The target is a protein from Lactobacillaceae that contains a winged helix-turn-helix domain, a fold commonly used to bind DNA. The sequence shown may be only one domain of it.

Target sequence: MCPFRTYTVDCKINPNSVRINFTIYHNYYNGELTINFDSQTVKVNQNEIHLTPTEYKVLIILAENTSRVLTHRYLLKEVWGTESVEDTSSLRVTIATLRKKIEVNTQNQYIKTHIGVGYQMVQLDS

The binder was a nanobody, numbered here sequentially along its chain, as is the target.

Starting design: QVQLVESGGGLVQAGGSLRLSCAASGSISDDDGYGWYRQAPGKQRELVAAIYFDGDTKYADSVKGRFTLSRDNAKNTVYLQMNSLKPEDTAVYYCNVWGSGRYWGQGTQVTVSS

Structure prediction before any mutation:
């Protein structure tokens, strides 16, 4: 069991080898939100949340850049491979779905909209 | 800054109906969602209904089939139609907007008498 806040060591034992393989898992913690990047598991208040691949990709890009404002252009390029900001509908639907899954059942706001600019993962105080 | 003005609360007999309104003003994004929460005395505030920019809605299990949330984007206003009211629905109802910030109204009292 690896108790570190940002990093978790997963002590997997390989039975076909005499060596114990230690895999360092990167965990993200923010308020009630937990992301295990190796297993791609997302939890809110210890409850696992199902995300589509697109939802997960948006979430981890925001989480990895916590506190930084990410532009619509940047997010569209990184997740959908397009630089066109004429069609932000897929991004906006994805953000709405993420909020449904991680924010509505709590009083915590994780994703902040910067009007005309983009989105930001907000670091909650502990 | 966002300001929220709730209206439509009051006293109603069980089985009756009320329609709550929440008008939002200020720096509101088209992506912002709206919701209604309620808090009864001695209980924690709970989600009643939420509506997202795409029109999708979410309801607490206790109100499904009885409450309907709708949105007028031109007026930045959401409405909560509450039908078949029960004494258990008695609470202060709070409007909430989230996205560009998380903002709350002052609340409107709903009292359902048996």
């Amino acid at each position: 069991m690896c108790p570190f806040r940002t990093y978790t060591v997963d002590c997997k034992i390989n039975p076909n080898s005499v060596r114990i393989n230690f895999t360092i898992y990167h965990n993200y913690y923010n308020g009630e939100l937990t992301i295990n990047f190796d297993s791609q598991t997302v939890k809110v208040n210890q409850n696992e949340i199902h995300l589509t691949p697109t939802e997960y990709k948006v979430l981890i890009i925001l989480a990895e850049n916590t506190s930084r404002v990410l532009t619509h252009r940047y997010l569209l390029k990184e997740v959908w491979g397009t630089e066109s900001v004429e069609d932000t509908s897929s991004l906006r639907v994805t953000i709405a779905t993420l909020r449904k899954k991680i924010e509505v059942n709590t009083q915590n706001q994780y994703i902040k909209t910067h009007i005309g600019v983009g989105y930001q993962m907000v670091q909650l105080d502990s | 800054q966002v300001q929220l003005v709730e209206s439509g609360g009051g006293l109603v007999q069980a089985g009756g109906s009320l329609r709550l309104s929440c008008a939002a003003s200020g720096s509101i994004s088209d992506d912002d969602g709206y919701g209604w929460y309620r808090q009864a005395p001695g209980k924690q505030r709970e989600l009643v209904a939420a509506i997202y920019f795409d029109g999708d809605t979410k309801y607490a299990d206790s109100v499904k089939g009885r409450f309907t949330l709708s949105r007028d984007n031109a007026k930045n206003t959401v409405y909560l139609q509450m039908n078949s009211l029960k004494p258990e629905d008695t609470a202060v109802y709070y409007c909430n907007v989230w996205g560009s910030g998380r903002y709350w109204g002052q609340g409107t009292q709903v009292t359902v008498s048996s």

The site ran along a target helix bearing R92, A96, R99, K100 and E103, through a loop from V104 to Q109, and on to T113, I115 and Y119 in and between the following strands. All structures and binding effects described here were computed, and none was measured. Each variant was compared with the template, meaning the best design up to that point.

The first variant, Y52→L in CDR2, came out ahead in the prediction. Leucine lay against target K100, as tyrosine had, so a smaller aliphatic group may have fitted better beside the lysine's hydrocarbon stem. Elsewhere, the binder's framework R45 gained contact with target Q107, while binder D31 lost a hydrogen bond to target Y119. This variant became the template.

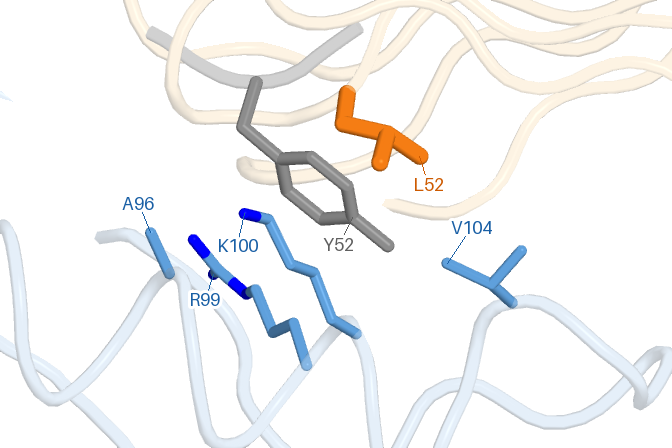
Y52→L near target A96, R99, K100 and V104, with the old side chain gray, the new one orange and target residues blue. Throughout, dashed lines are the polar contacts of just the one model drawn; the text follows the consensus of the predictions, so the two can differ.

G33→M, in CDR1, finished ahead in the prediction and was carried forward. Glycine had made no steady contact, whereas methionine rested on target R99, probably filling vacant space with nonpolar surface. Binder D31 also recovered its hydrogen bond to target Y119.

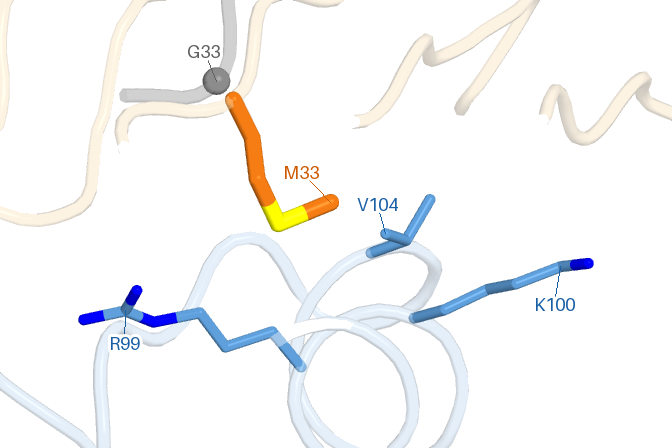
G33→M with target R99, K100 and V104.

With G99→N in CDR3, the design fell far behind in the prediction. The glycine backbone had hydrogen-bonded to target R99 and Q109 and to the backbone of target T113, but the variant could not be placed on the target with confidence. Such a close approach may leave no room for a side chain, or require backbone angles that favor glycine.

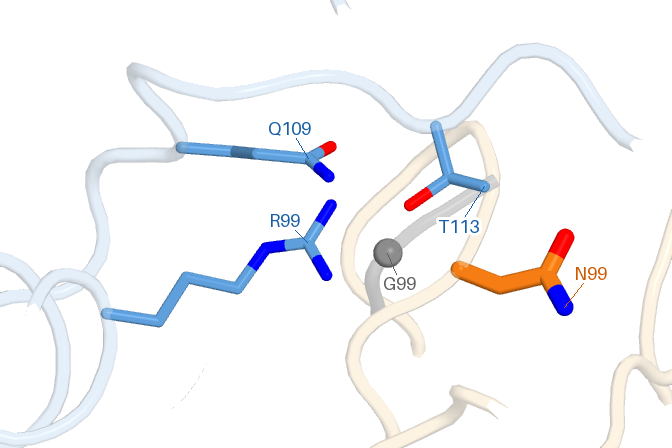
G99→N with target R99, Q109 and T113.

G101→D, also in CDR3, came out far behind in the prediction. Glycine had only grazed target Q109, and with aspartate no reliable binding position was found. So faint a contact does not explain the loss, though the glycine may have helped shape the loop.

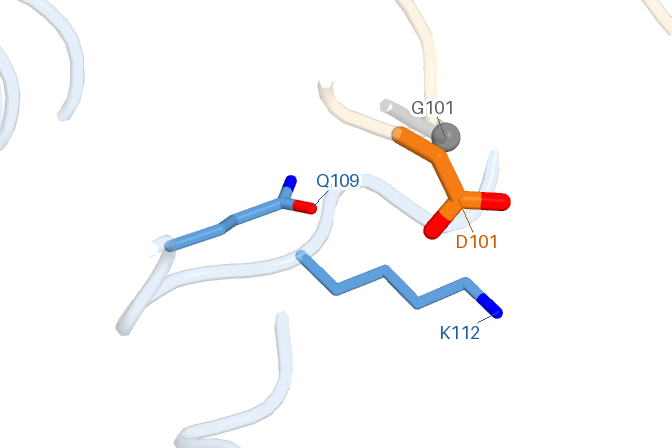
G101→D with target Q109 and K112.

In CDR2, L52→Q drew about level in the prediction. Glutamine kept leucine's contacts with target A96 and K100 and added a hydrogen bond to K100, while binder D31 moved its salt bridge from target R92 to R99. The new bond brought no net benefit, perhaps because polar groups give up water to pair. Leucine stayed.

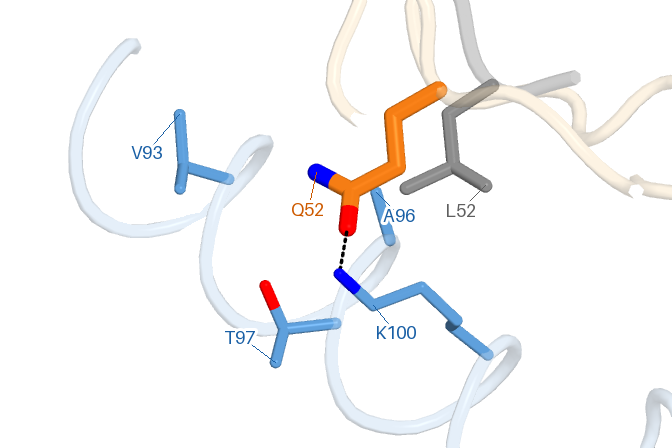
L52→Q with target V93, A96, T97 and K100.

The combination D31→G/L52→I/S100→M, with a mutation in each CDR, landed far behind in the prediction. In the template, binder D31 had formed a salt bridge with target R92 and a hydrogen bond to Y119. Binder L52 had touched target A96 and K100, and binder S100 had touched target I115. The variant gave no trustworthy model of the complex, and the blame could not be assigned to any single mutation.

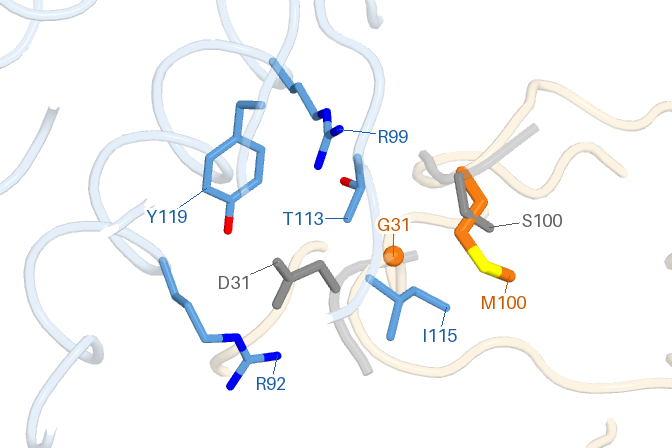
S100→M and D31→G with target R92, R99, T113, I115 and Y119.

The prediction for Y34→F, in CDR1, was essentially a tie. Neither ring made steady contact with the target, so the hydroxyl appeared to matter little. The template kept its tyrosine.

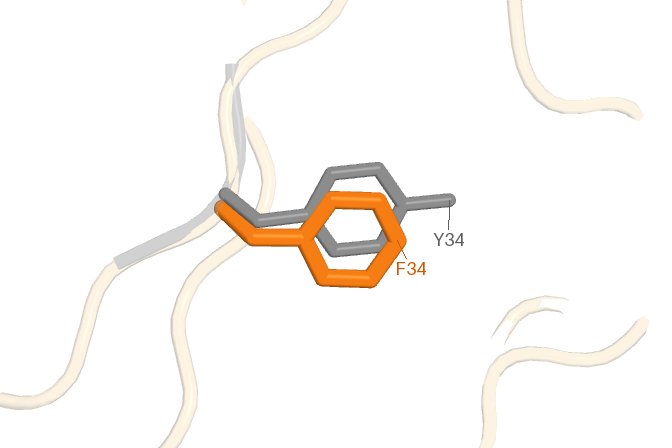
Y34→F, with no target residue near enough to be drawn.

D56→Y in CDR2 came out behind in the prediction. Aspartate had formed a salt bridge with target K100, and tyrosine merely leaned against that lysine. Binder D54 took up the salt bridge, but binder A50 lost touch with target V104. A negative charge at position 56 seemed more useful than an aromatic surface.

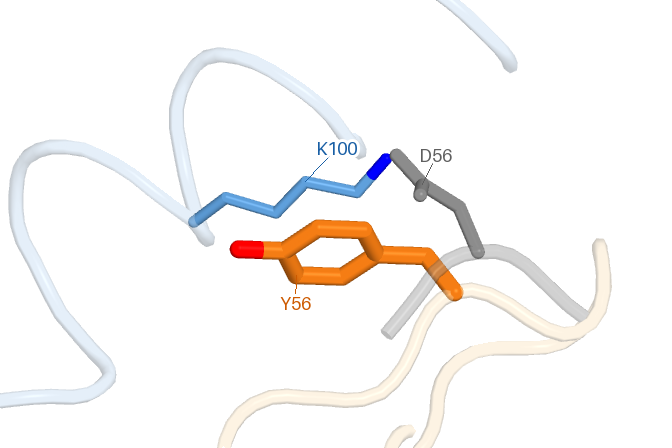
D56→Y with target K100.

The CDR1 mutation D31→V put the design behind in the prediction. Aspartate's salt bridge to target R92 and hydrogen bond to Y119 gave way to a backbone hydrogen bond with R92. Binder D32 paired with target R92 and R99 instead, yet this apparently did not compensate. Valine can offer neither a charge nor a side-chain hydrogen bond to this basic patch.

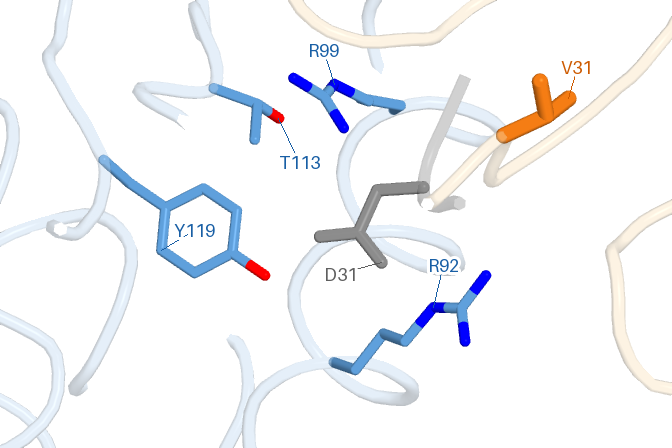
D31→V with target R92, R99, T113 and Y119.

R102→N, in CDR3, came out ahead in the prediction and entered the template. Arginine had only brushed target Q107, N108 and Q109, whereas asparagine settled against Q109. A short amide plausibly suited this amide-rich loop better than a long, charged side chain, although contacts in CDR1 and CDR2 shifted too.

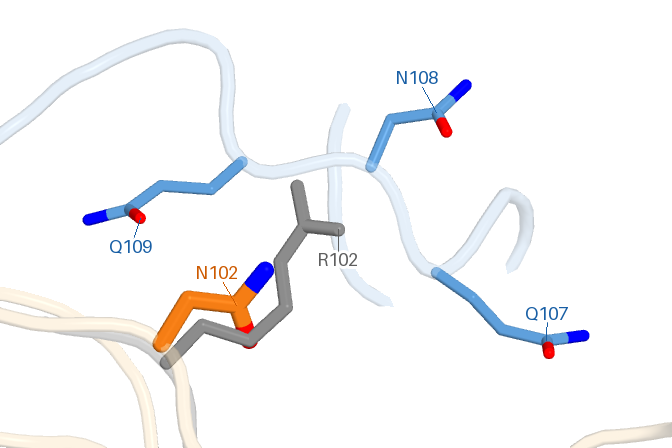
R102→N with target Q107, N108 and Q109.

F53→D in CDR2 ended behind in the prediction. Phenylalanine had covered target R92, I95, A96 and R99 along the helix. Aspartate kept the contact with A96 and formed a salt bridge with R99, but the ring's broad coverage was probably worth more. A basic surface did not reward an acid at every position.

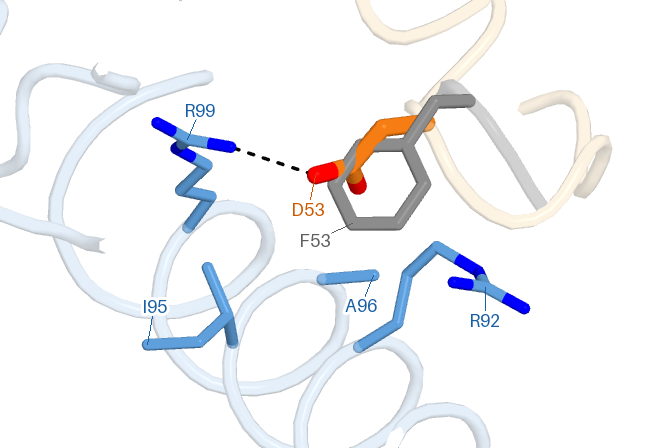
F53→D with target R92, I95, A96 and R99.

W98→R, in CDR3, moved ahead in the prediction and became the template. Tryptophan had hydrogen-bonded to target E103 and lain against V104 and Q109. Arginine contacted target E103 and Q109 and hydrogen-bonded to the backbone of E103, T106 and N108. Its long reach and positive tip likely suited the carbonyl oxygens exposed where the helix ends and the loop begins.

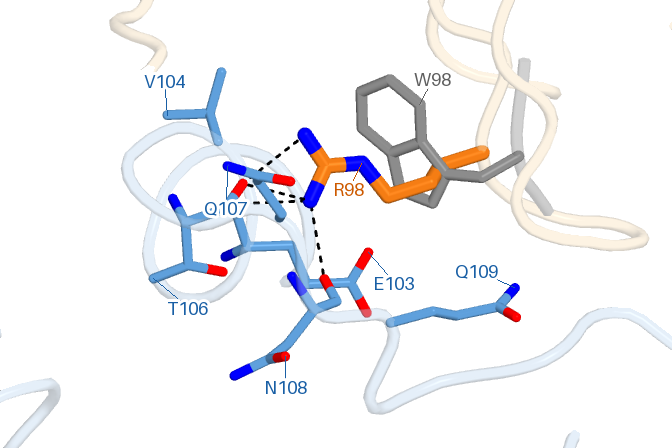
W98→R with target E103, V104, T106, Q107, N108 and Q109.

D31→S/G99→L/G101→D, spanning CDR1 and CDR3, came out far behind in the prediction. The template had joined binder D31 to target R92 by a salt bridge, both glycine backbones to target Q109, and the backbone of binder G99 to that of target T113. No dependable placement emerged for the variant. G101→D had been very costly alone in an earlier template, but the separate contributions here were unknown.

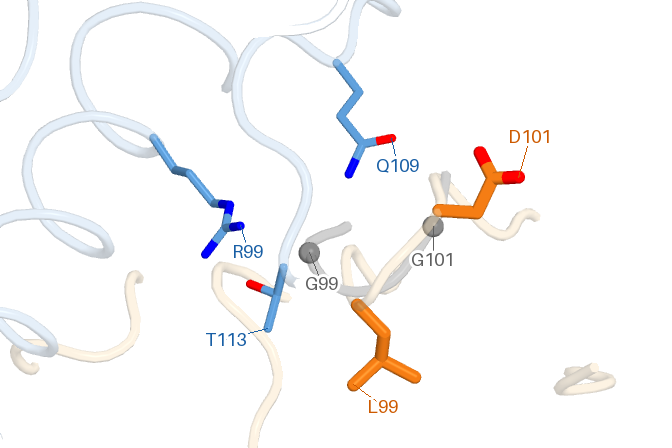
G99→L and G101→D, with the variant laid onto the earlier design's pose, near target R99, Q109 and T113.

The CDR3 variant R98→I dropped far behind in the prediction. Isoleucine still touched target Q109 but lacked arginine's hydrogen bonds to the target backbone, and the binder's framework Y37 lost its bond to the backbone of target V104. A short, nonpolar side chain seemed a poor match for this polar corner.

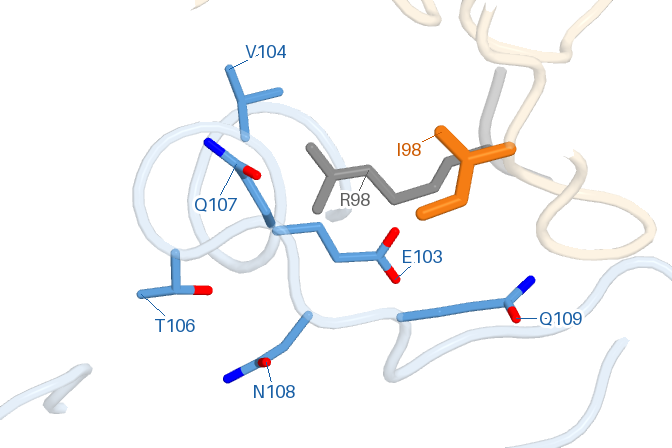
R98→I with target E103, V104, T106, Q107, N108 and Q109.

At the same position, R98→T came out far behind in the prediction. Threonine scarcely reached target E103 and Q109, and binder N102 lost a hydrogen bond to the backbone of target Q107. Polarity alone thus appeared insufficient without length, and arginine stayed.

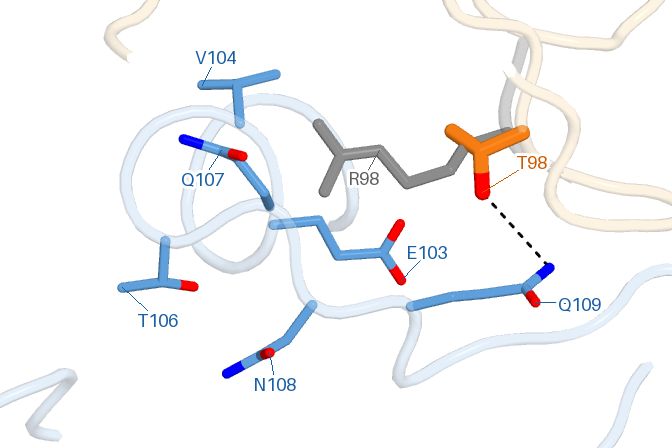
R98→T with target E103, V104, T106, Q107, N108 and Q109.

I28→L/M33→I/R98→K, in CDR1 and CDR3, came out ahead in the prediction, and all three mutations were carried forward. Binder position 28 only skimmed target I115, before and after. Binder I33 added target K100 to methionine's contacts with R99 and V104. Binder K98 lay against target E103, N108 and Q109 without arginine's backbone hydrogen bonds, suggesting that length and charge could serve without those bonds. Meanwhile, binder D30 took over the salt bridge to target R92 from D31. No single mutation could be credited.

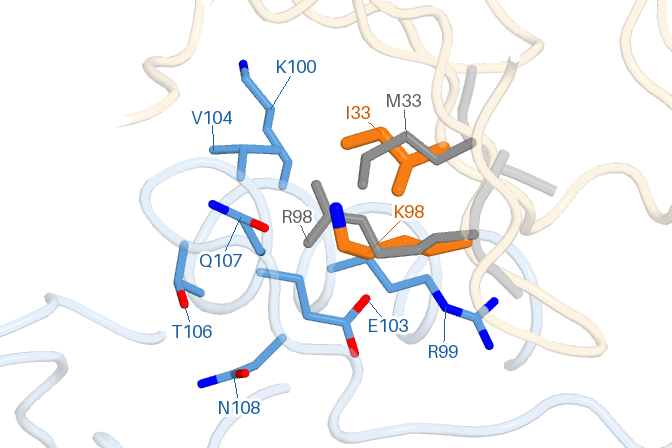
R98→K and M33→I with target R99, K100, E103, V104, T106, Q107 and N108.

S27→R in CDR1 left the prediction about even. Both side chains made only glancing contact with target I115, so the added length and charge seemed to find no partner. Serine was retained.

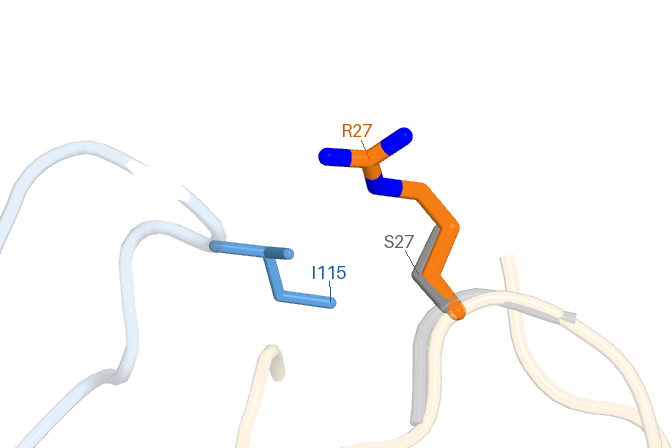
S27→R with target I115.

The best design overall carried I28→L/G33→I/Y52→L/W98→K/R102→N relative to the start. It came out far ahead of the starting design in the prediction, with a confidently modelled interface.

Final design: QVQLVESGGGLVQAGGSLRLSCAASGSLSDDDIYGWYRQAPGKQRELVAAILFDGDTKYADSVKGRFTLSRDNAKNTVYLQMNSLKPEDTAVYYCNVKGSGNYWGQGTQVTVSS

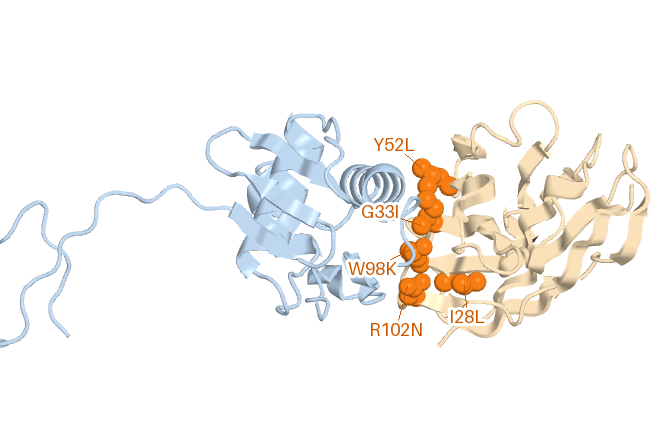
The whole final complex, with the target pale blue, the binder pale orange and the side chains that differ from the start as orange spheres.

Against the target helix, the predictions favored a mixture of acidic and nonpolar side chains. Binder D30, D31 and D56 paired with target R92, R99 and K100 respectively, and D31 also hydrogen-bonded to target T113 and Y119. Binder position 33 suited methionine or isoleucine, and position 52 a medium-sized residue such as leucine or glutamine. At position 53, phenylalanine was preferred to aspartate, although it was not among the final design's main contacts.

Against the target loop and strand, the predictions favored a long, positive side chain at binder position 98, glycines at 99 and 101 with their backbones free to hydrogen-bond, and asparagine at 102. Around these, binder Y37, L47, A50 and K58 met target V104, while binder R45 and W104 met target Q107. Mutations at binder positions 27 and 34 made little difference. The predictions argued against removing the acids at 31 and 56, and most strongly against placing a short, branched residue at 98 or replacing the glycine at 99 or 101.